The target is a phage metallopeptidase domain-containing protein.

Target sequence: MKIDVLGTKYNLRRVNYNQDEFMRKMNYGGYCDNNTKEIVILNLRSTPDWAEAQEEIIQRMEKCTIRHELVHAFLNESGLQWNSFAPDKAWAKNEEMVDWFAIQFPKMYEAFRLAGGI

Starting minibinder sequence: GSMSLEEAKEAAEELIDEFAPNPKLRKALEKAVEEATSVEDLLIRFRQVAKEHPMQRLTANQIFFELAEKARNN

Here is the predicted structure of the unmutated complex.
């Protein structure tokens, strides 16, 4: 699936646990590769840890992971992976901030919508 | 509103059961619940667990933000 991120096309694809050794080794639910413009999302139910989880929770976490990787992509395409004064404090490298946006965005979107800001 | 420590611990256990399938993350969060001495201390300990489990940080932060919201709104 192709997704436009500020004029760059990213390829978003899904994998099962047995299809991506890197994801298994790192125990990731997803990743964004800024060099290849690839976003890869794990089908959580395909993993031993998530095999018996409630479908609602699977969907919430997979959707949250998609948002997390897209926030990375948008920050990267904005040039926010660079910070010449504090390279380790670049916005795109701040996993806690990216998590916050990923987790809270549906609530933020609804607030924007209700207030007429979208 | 404010939440009692016991109410916060109960909410935290429910969130752990709901979201934390990974045994290492679950064990670390359960220990944080057992050792917490206040609602604030519980939240601080949950933030620390998230930092210590980078591969499961999204799940840990999901639990943390839900707990913080419940504690604030109670």
């Amino acid at each position: 699936m192709k997704i436009d991120v500020l004029g760059t096309k990213y390829n978003l694809r899904r994998v099962n646990y047995n299809q991506d050794e890197f994801m298994r080794k790192m125990n990731y639910g997803g990743y964004c590769d800024n060099n290849t413009k690839e976003i890869v999302i794990l089908n959580l139910r395909s993993t031993p840890d998530w095999a018996e989880a409630q479908e609602e929770i699977i969907q919430r976490m997979e959707k949250c992971t998609i948002r997390h990787e897209l926030v990375h992509a948008f920050l990267n395409e904005s040039g926010l992976q660079w910070n010449s004064f504090a390279p380790d404090k670049a916005w795109a490298k701040n996993e806690e901030m990216v998590d916050w946006f990923a987790i809270q965005f549906p609530k933020m979107y609804e607030a924007f919508r209700l207030a007429g800001g979208i | 509103g404010s939440m009692s420590l016991e109410e916060a611990k109960e909410a935290a256990e429910e969130l752990i059961d709901e979201f934390a399938p990974n045994p290492k993350l679950r064990k670390a969060l359960e220990k944080a619940v057992e050792e917490a001495t206040s609602v604030e201390d519980l939240l601080i300990r949950f933030r620390q667990v998230a930092k210590e489990h980078p591969m499961q940080r999204l799940t840990a932060n999901q639990i943390f933000f839900e707990l913080a919201e419940k504690a604030r709104n109670n």

All structures and binding effects described here come from computational prediction rather than laboratory measurement.

Is Q62E in the binder likely to be harmful to binding?

Prediction: Yes, likely harmful. Q62, on the binder's fourth helix, rests against the target's I103. With glutamate there, the mutant cannot be placed reliably on the target. The two side chains are nearly the same shape, so the likely problem is a negative charge beside a hydrophobic surface. The starting design remains the current lead.

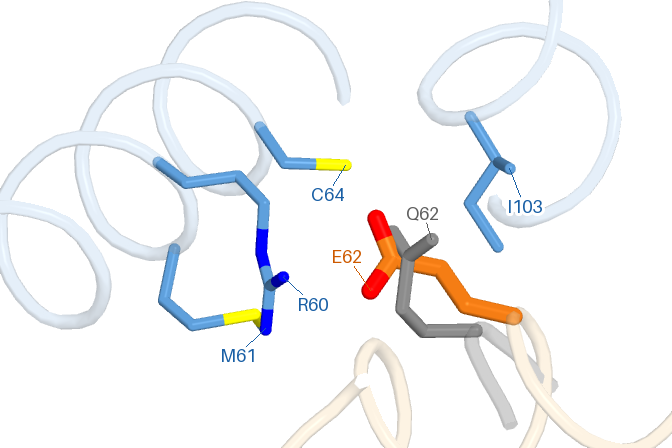
Binder Q62E, with the old side chain in gray, the new one in orange, and target residues R60, M61, C64 and I103 in blue. In every panel, a dashed line is a polar contact in that particular model; only those that persist from model to model count as bonds in the text.

Say we engineer F19Q into the binder. Gain, loss, or no real change in binding?

Prediction: No real change. F19, on the first helix, lies against the target's I57, R60 and M61. Glutamine keeps only I57, and the binder's neighboring E18 loses both its contact with I57 and its salt bridge to R60. These interactions seem dispensable here, but the replacement brings no advantage and is not kept.

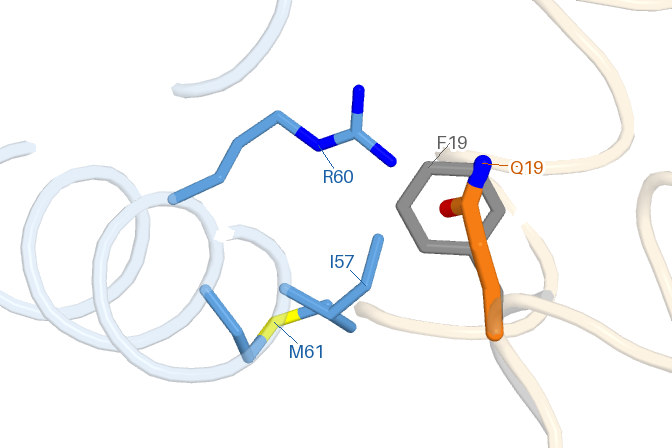
Binder F19Q beside target residues I57, R60 and M61.

Would the F65Y mutant be preferred over the current lead for engaging the target?

Prediction: Yes, it is expected to bind better. On the fourth helix, tyrosine covers the target's W100 and I103 just as phenylalanine does, while adding a polar hydroxyl. Elsewhere, binder N61 gains a hydrogen bond to target E96 and binder Q62 reaches target M61, although binder E18 loses its salt bridge to R60. The benefit may come from a small shift in how the helix sits. F65Y is carried forward.

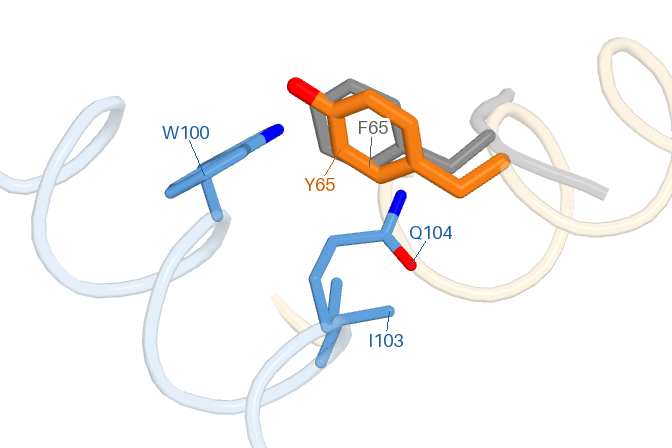
Binder F65Y with target residues W100, I103 and Q104.

Claim: the F19M+N22Q mutant and the current lead bind the target about equally. True or false?

Prediction: False; the mutant is modelled to bind worse. In the current lead, F19 touches the target's I57 and M61, while N22, in the following loop, hydrogen-bonds to the target's D49. The mutant has no dependable bound arrangement. Losing the rigid ring could matter, as could lengthening the side chain that makes the hydrogen bond, but the effects cannot be separated. Both replacements are dropped.

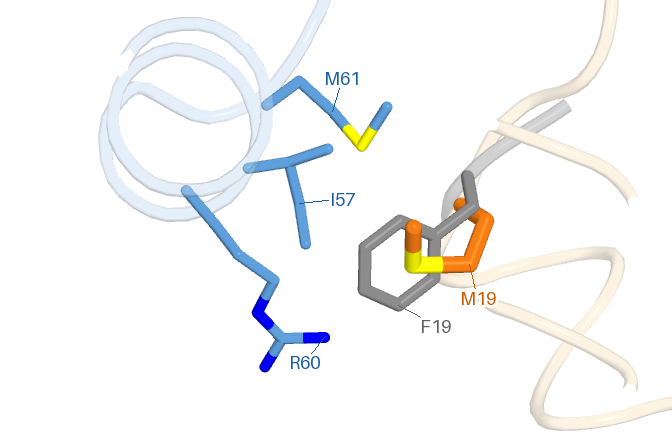
The binder's F19M replacement with target residues I57, R60 and M61.

Is R47N likely to be harmful to binding?

Prediction: Yes, likely harmful. R47 reaches from the binder's third helix to form a salt bridge with the target's E96. Asparagine, shorter and uncharged, only grazes that glutamate. Binder N61 also loses its hydrogen bond to E96, and a new backbone hydrogen bond between binder L58 and target D99 apparently fails to compensate. Arginine stays.

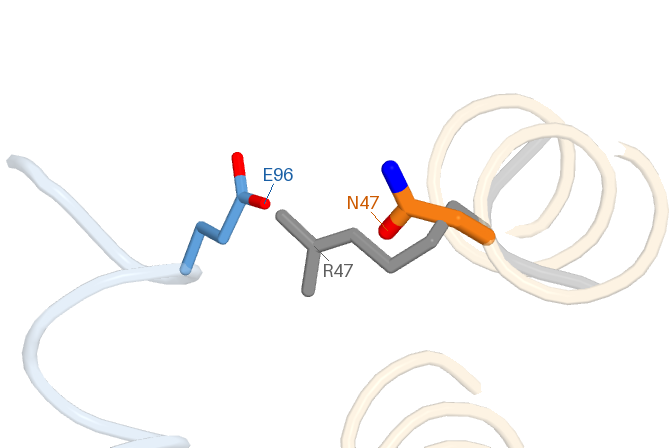
Binder R47N and the target's E96.

Say we put P21A+L58H into the binder. Gain, loss, or no real change in binding?

Prediction: Loss. At loop position 21, alanine keeps proline's contacts with the target's D49 and W50. On the fourth helix, L58 nestles among the target's M61, C64, T65, D99 and I103, whereas histidine retains only D99, to which it hydrogen-bonds. Binder R57 also loses a salt bridge to D99. The lost hydrophobic contact is a plausible cause, though this pair cannot isolate it. Neither replacement is kept.

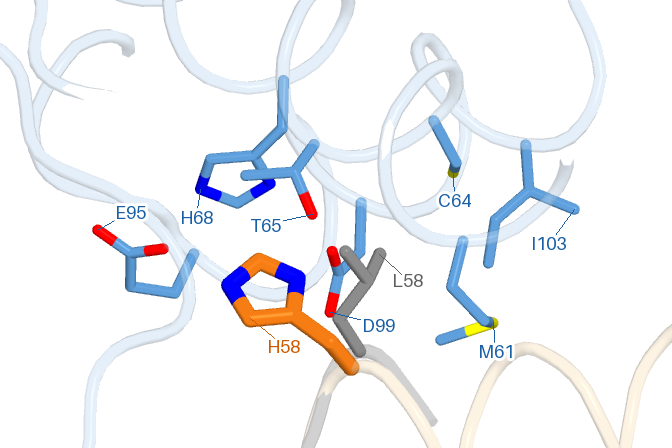
The binder's L58H replacement among target residues including M61, C64, T65, D99 and I103.

Would the L58K mutant be preferred over the current lead?

Prediction: No, the current lead is expected to bind far better. Leucine fits a largely nonpolar site beside the target's M61, C64 and I103, and with lysine no credible complex emerges. The target's D99 might look like a partner for a positive charge, but pulling that charge out of water probably costs more than a salt bridge could repay. L58 stays.

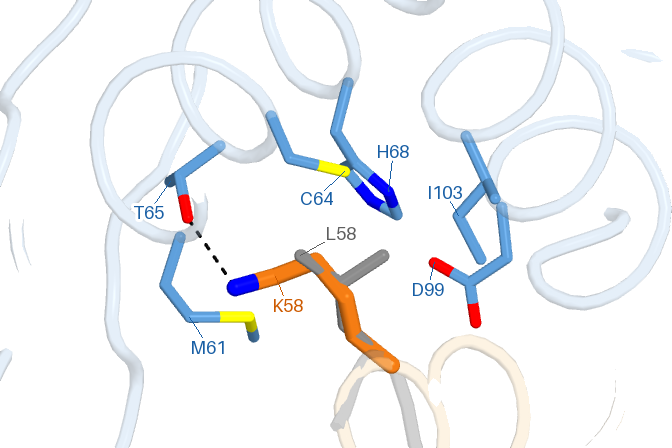
Binder L58K with target residues M61, C64, T65, H68, D99 and I103.

Claim: the L58W mutant and the current lead bind about equally. True or false?

Prediction: False; the mutant is predicted to bind far worse. Leucine's fit between the target's C64, T65 and I103 gives way to a complex too uncertain to interpret. Tryptophan is hydrophobic but much bulkier, which suggests that this site selects for size and shape as well as greasiness. The current lead is unchanged.

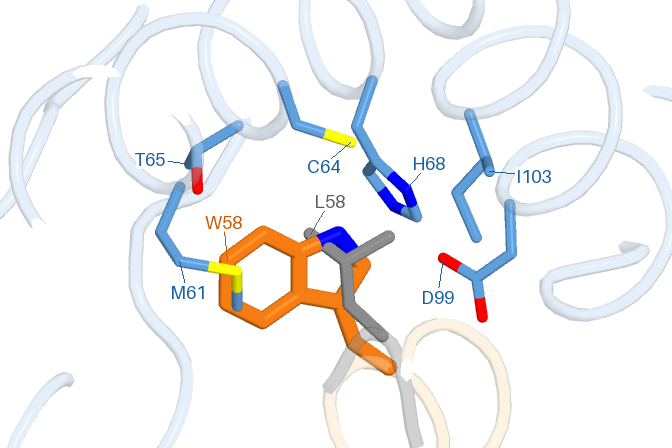
Binder L58W amid the target's M61, C64, T65, H68, D99 and I103.

Is M55G likely to be harmful to binding?

Prediction: No, likely beneficial. M55, in the loop before the fourth helix, leans on the target's M26 and N27, which glycine scarcely reaches. Meanwhile, binder F19 picks up contact with target R60, and binder N22 settles against target D49. Removing the side chain, or freeing the backbone, may let the rest of the binder seat more comfortably. M55G joins F65Y in the current lead.

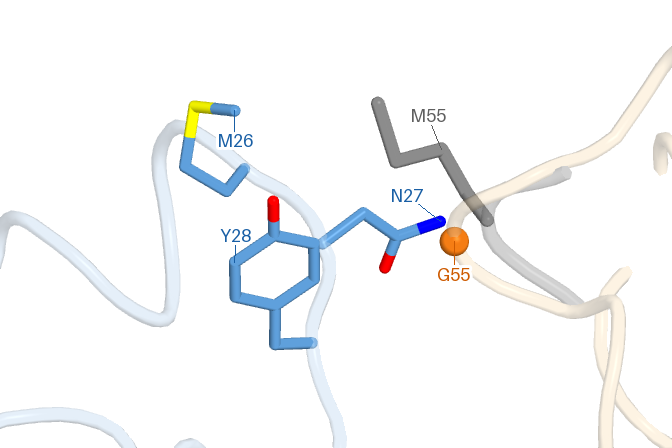
Binder M55G next to target residues M26, N27 and Y28.

Say we engineer R47D into the binder. Gain, loss, or no real change in binding?

Prediction: Loss. Arginine's salt bridge with the target's E96 disappears, and aspartate puts a negative charge close to that same glutamate. Together with R47N, this suggests that the third helix benefits from a long, positive side chain here. The replacement is discarded.

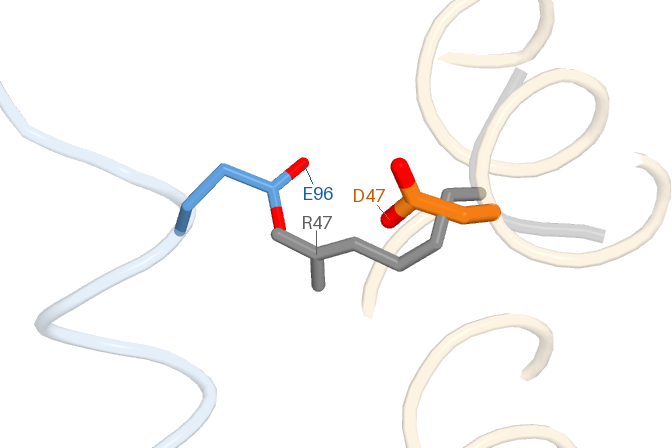
Binder R47D with target residue E96.

Would the L58Y mutant be preferred over the current lead for engaging the target?

Prediction: No, the current lead is modelled to bind far better. With tyrosine, the binder finds no trustworthy position, so there are no contacts to compare with leucine's around the target's C64, T65 and I103. As with tryptophan, a large, flat ring probably cannot fit a space suited to a compact, branched side chain. Leucine is retained.

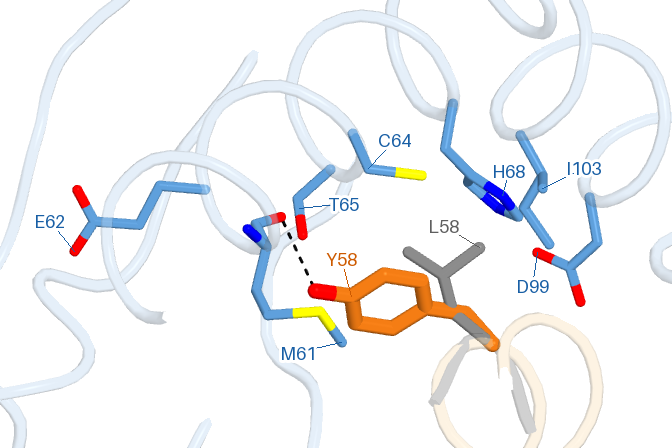
Binder L58Y among target residues including M61, C64, T65, H68 and I103.

Claim: the F19D mutant and the current lead bind the target about equally. True or false?

Prediction: False; the mutant is expected to bind worse. Aspartate trades the ring's contacts with the target's I57, R60 and M61 for a salt bridge to R60. Binder E66 loses its own bridge to that arginine, and binder Q62 loses touch with target M61. Since neutral glutamine is tolerated in an earlier design, a charge beside this nonpolar patch may be the trouble. F19 stays.

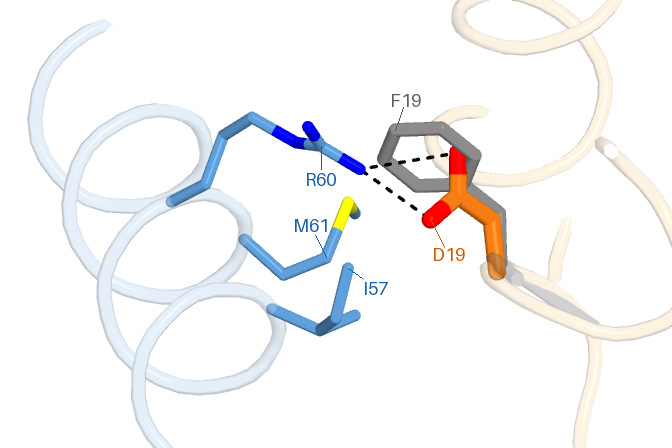
Binder F19D alongside target residues I57, R60 and M61.

Is R57Q likely to be harmful to binding?

Prediction: No, likely neutral. R57, early in the fourth helix, lies along the target's E95 and forms salt bridges with E95 and D99. Glutamine hardly engages this acidic patch. Binder N61 gains close contact with D99 but loses its hydrogen bond to target E96. Arginine's bridges may be worth little overall, perhaps because water competes for the same charges. The current lead keeps R57.

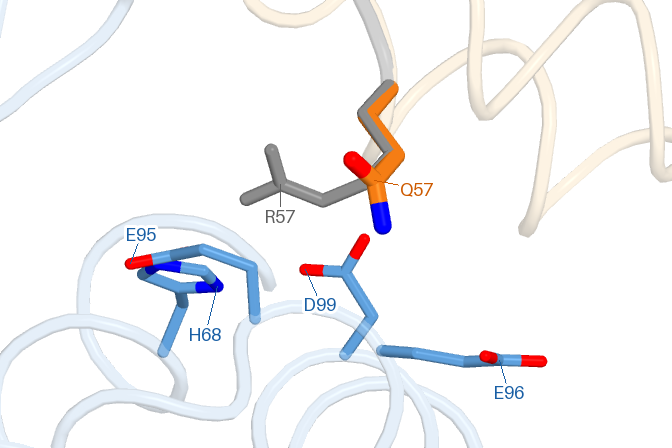
Binder R57Q with target residues H68, E95, E96 and D99.

Say we build Q62Y into the binder. Gain, loss, or no real change in binding?

Prediction: Gain. Tyrosine meets the target's M61 and I103, as glutamine does, but its broad ring probably covers these hydrophobic side chains better. That reading also fits the poor showing of glutamate here. The predicted gain comes even though binder L58 loses contact with target M61 and binder E66 loses its bridge to target R60. Q62Y is carried forward.

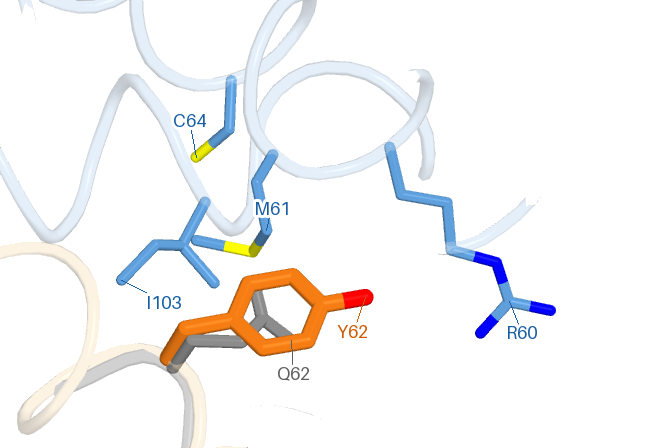
Binder Q62Y beside target residues R60, M61, C64 and I103.

Would the P21K+T59F mutant be preferred over the current lead?

Prediction: Yes, it is expected to bind better. Lysine preserves proline's contacts with the target's D49 and W50. On the fourth helix, T59 only skims the target's W50 and M61, whereas phenylalanine presses against both and reaches L44. Binder Q56 gains contact with target N27, including a hydrogen bond to its backbone. Binder R57 swaps its salt bridges from target E95 and D99 to E96, and binder E18 leaves target I57. Filling a hydrophobic patch is an appealing explanation, but neither replacement is tested alone. Both enter the current lead.

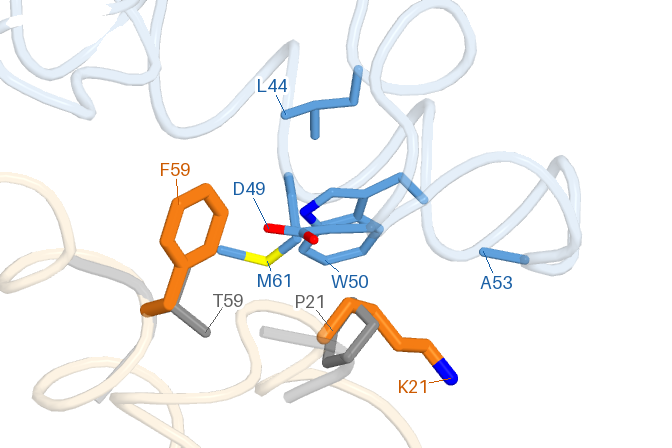
Binder P21K+T59F with target residues L44, D49, W50, A53 and M61.

Claim: the R57L mutant and the current lead bind about equally. True or false?

Prediction: False; the mutant is modelled to bind worse. Leucine still lies against the target's E95 but cannot make arginine's salt bridge to E96, and binder F19 loses contact with target R60. Because glutamine is tolerated in an earlier design, lost charge may not be the whole story: a greasy side chain probably suits these acidic surroundings less well than a polar one. R57 stays.

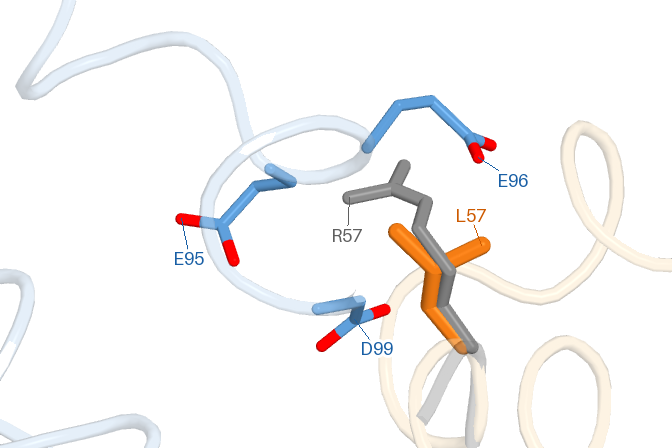
Binder R57L near target residues E95, E96 and D99.

The best design overall is P21K+M55G+T59F+Q62Y+F65Y. It is predicted to bind far better than the starting design, and its interface is modelled with confidence.

Final sequence: GSMSLEEAKEAAEELIDEFAKNPKLRKALEKAVEEATSVEDLLIRFRQVAKEHPGQRLFANYIFYELAEKARNN

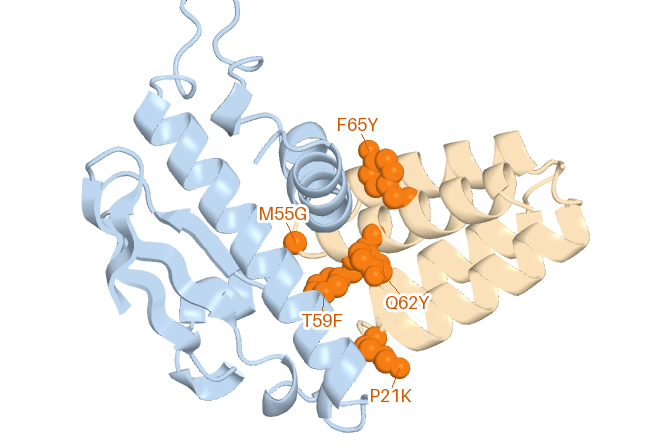
The final complex, with the target in pale blue, the binder in pale orange, and side chains that differ from the start as orange spheres.

For this target, the predictions favor an interface carried by the binder's fourth helix. Position 58 is the most demanding of those tested, with leucine fitting against the target's C64, T65, D99 and I103. Aromatic rings do well around it: Y62 on the target's R60, M61 and I103, and Y65 on W100 and I103. Binder F59 covers the target's L44, W50 and M61, though its benefit is seen only together with K21.

Around that core, the favored design answers the target's charges. Binder R47 and R57 pair with target E96, binder N61 hydrogen-bonds to E96 and D99, binder N22 hydrogen-bonds to D49, and binder E66 and E69 pair with target K107. Glycine is preferred to methionine at loop position 55, while positions 19 and 57 each tolerate glutamine.

The predictions argue against lysine or bulky rings at binder position 58, acidic side chains at 19, 47 or 62, asparagine at 47, and leucine at 57. They favor a compact hydrophobic anchor, rings on the neighboring nonpolar surface, and polar or positive side chains facing the target's acidic patch.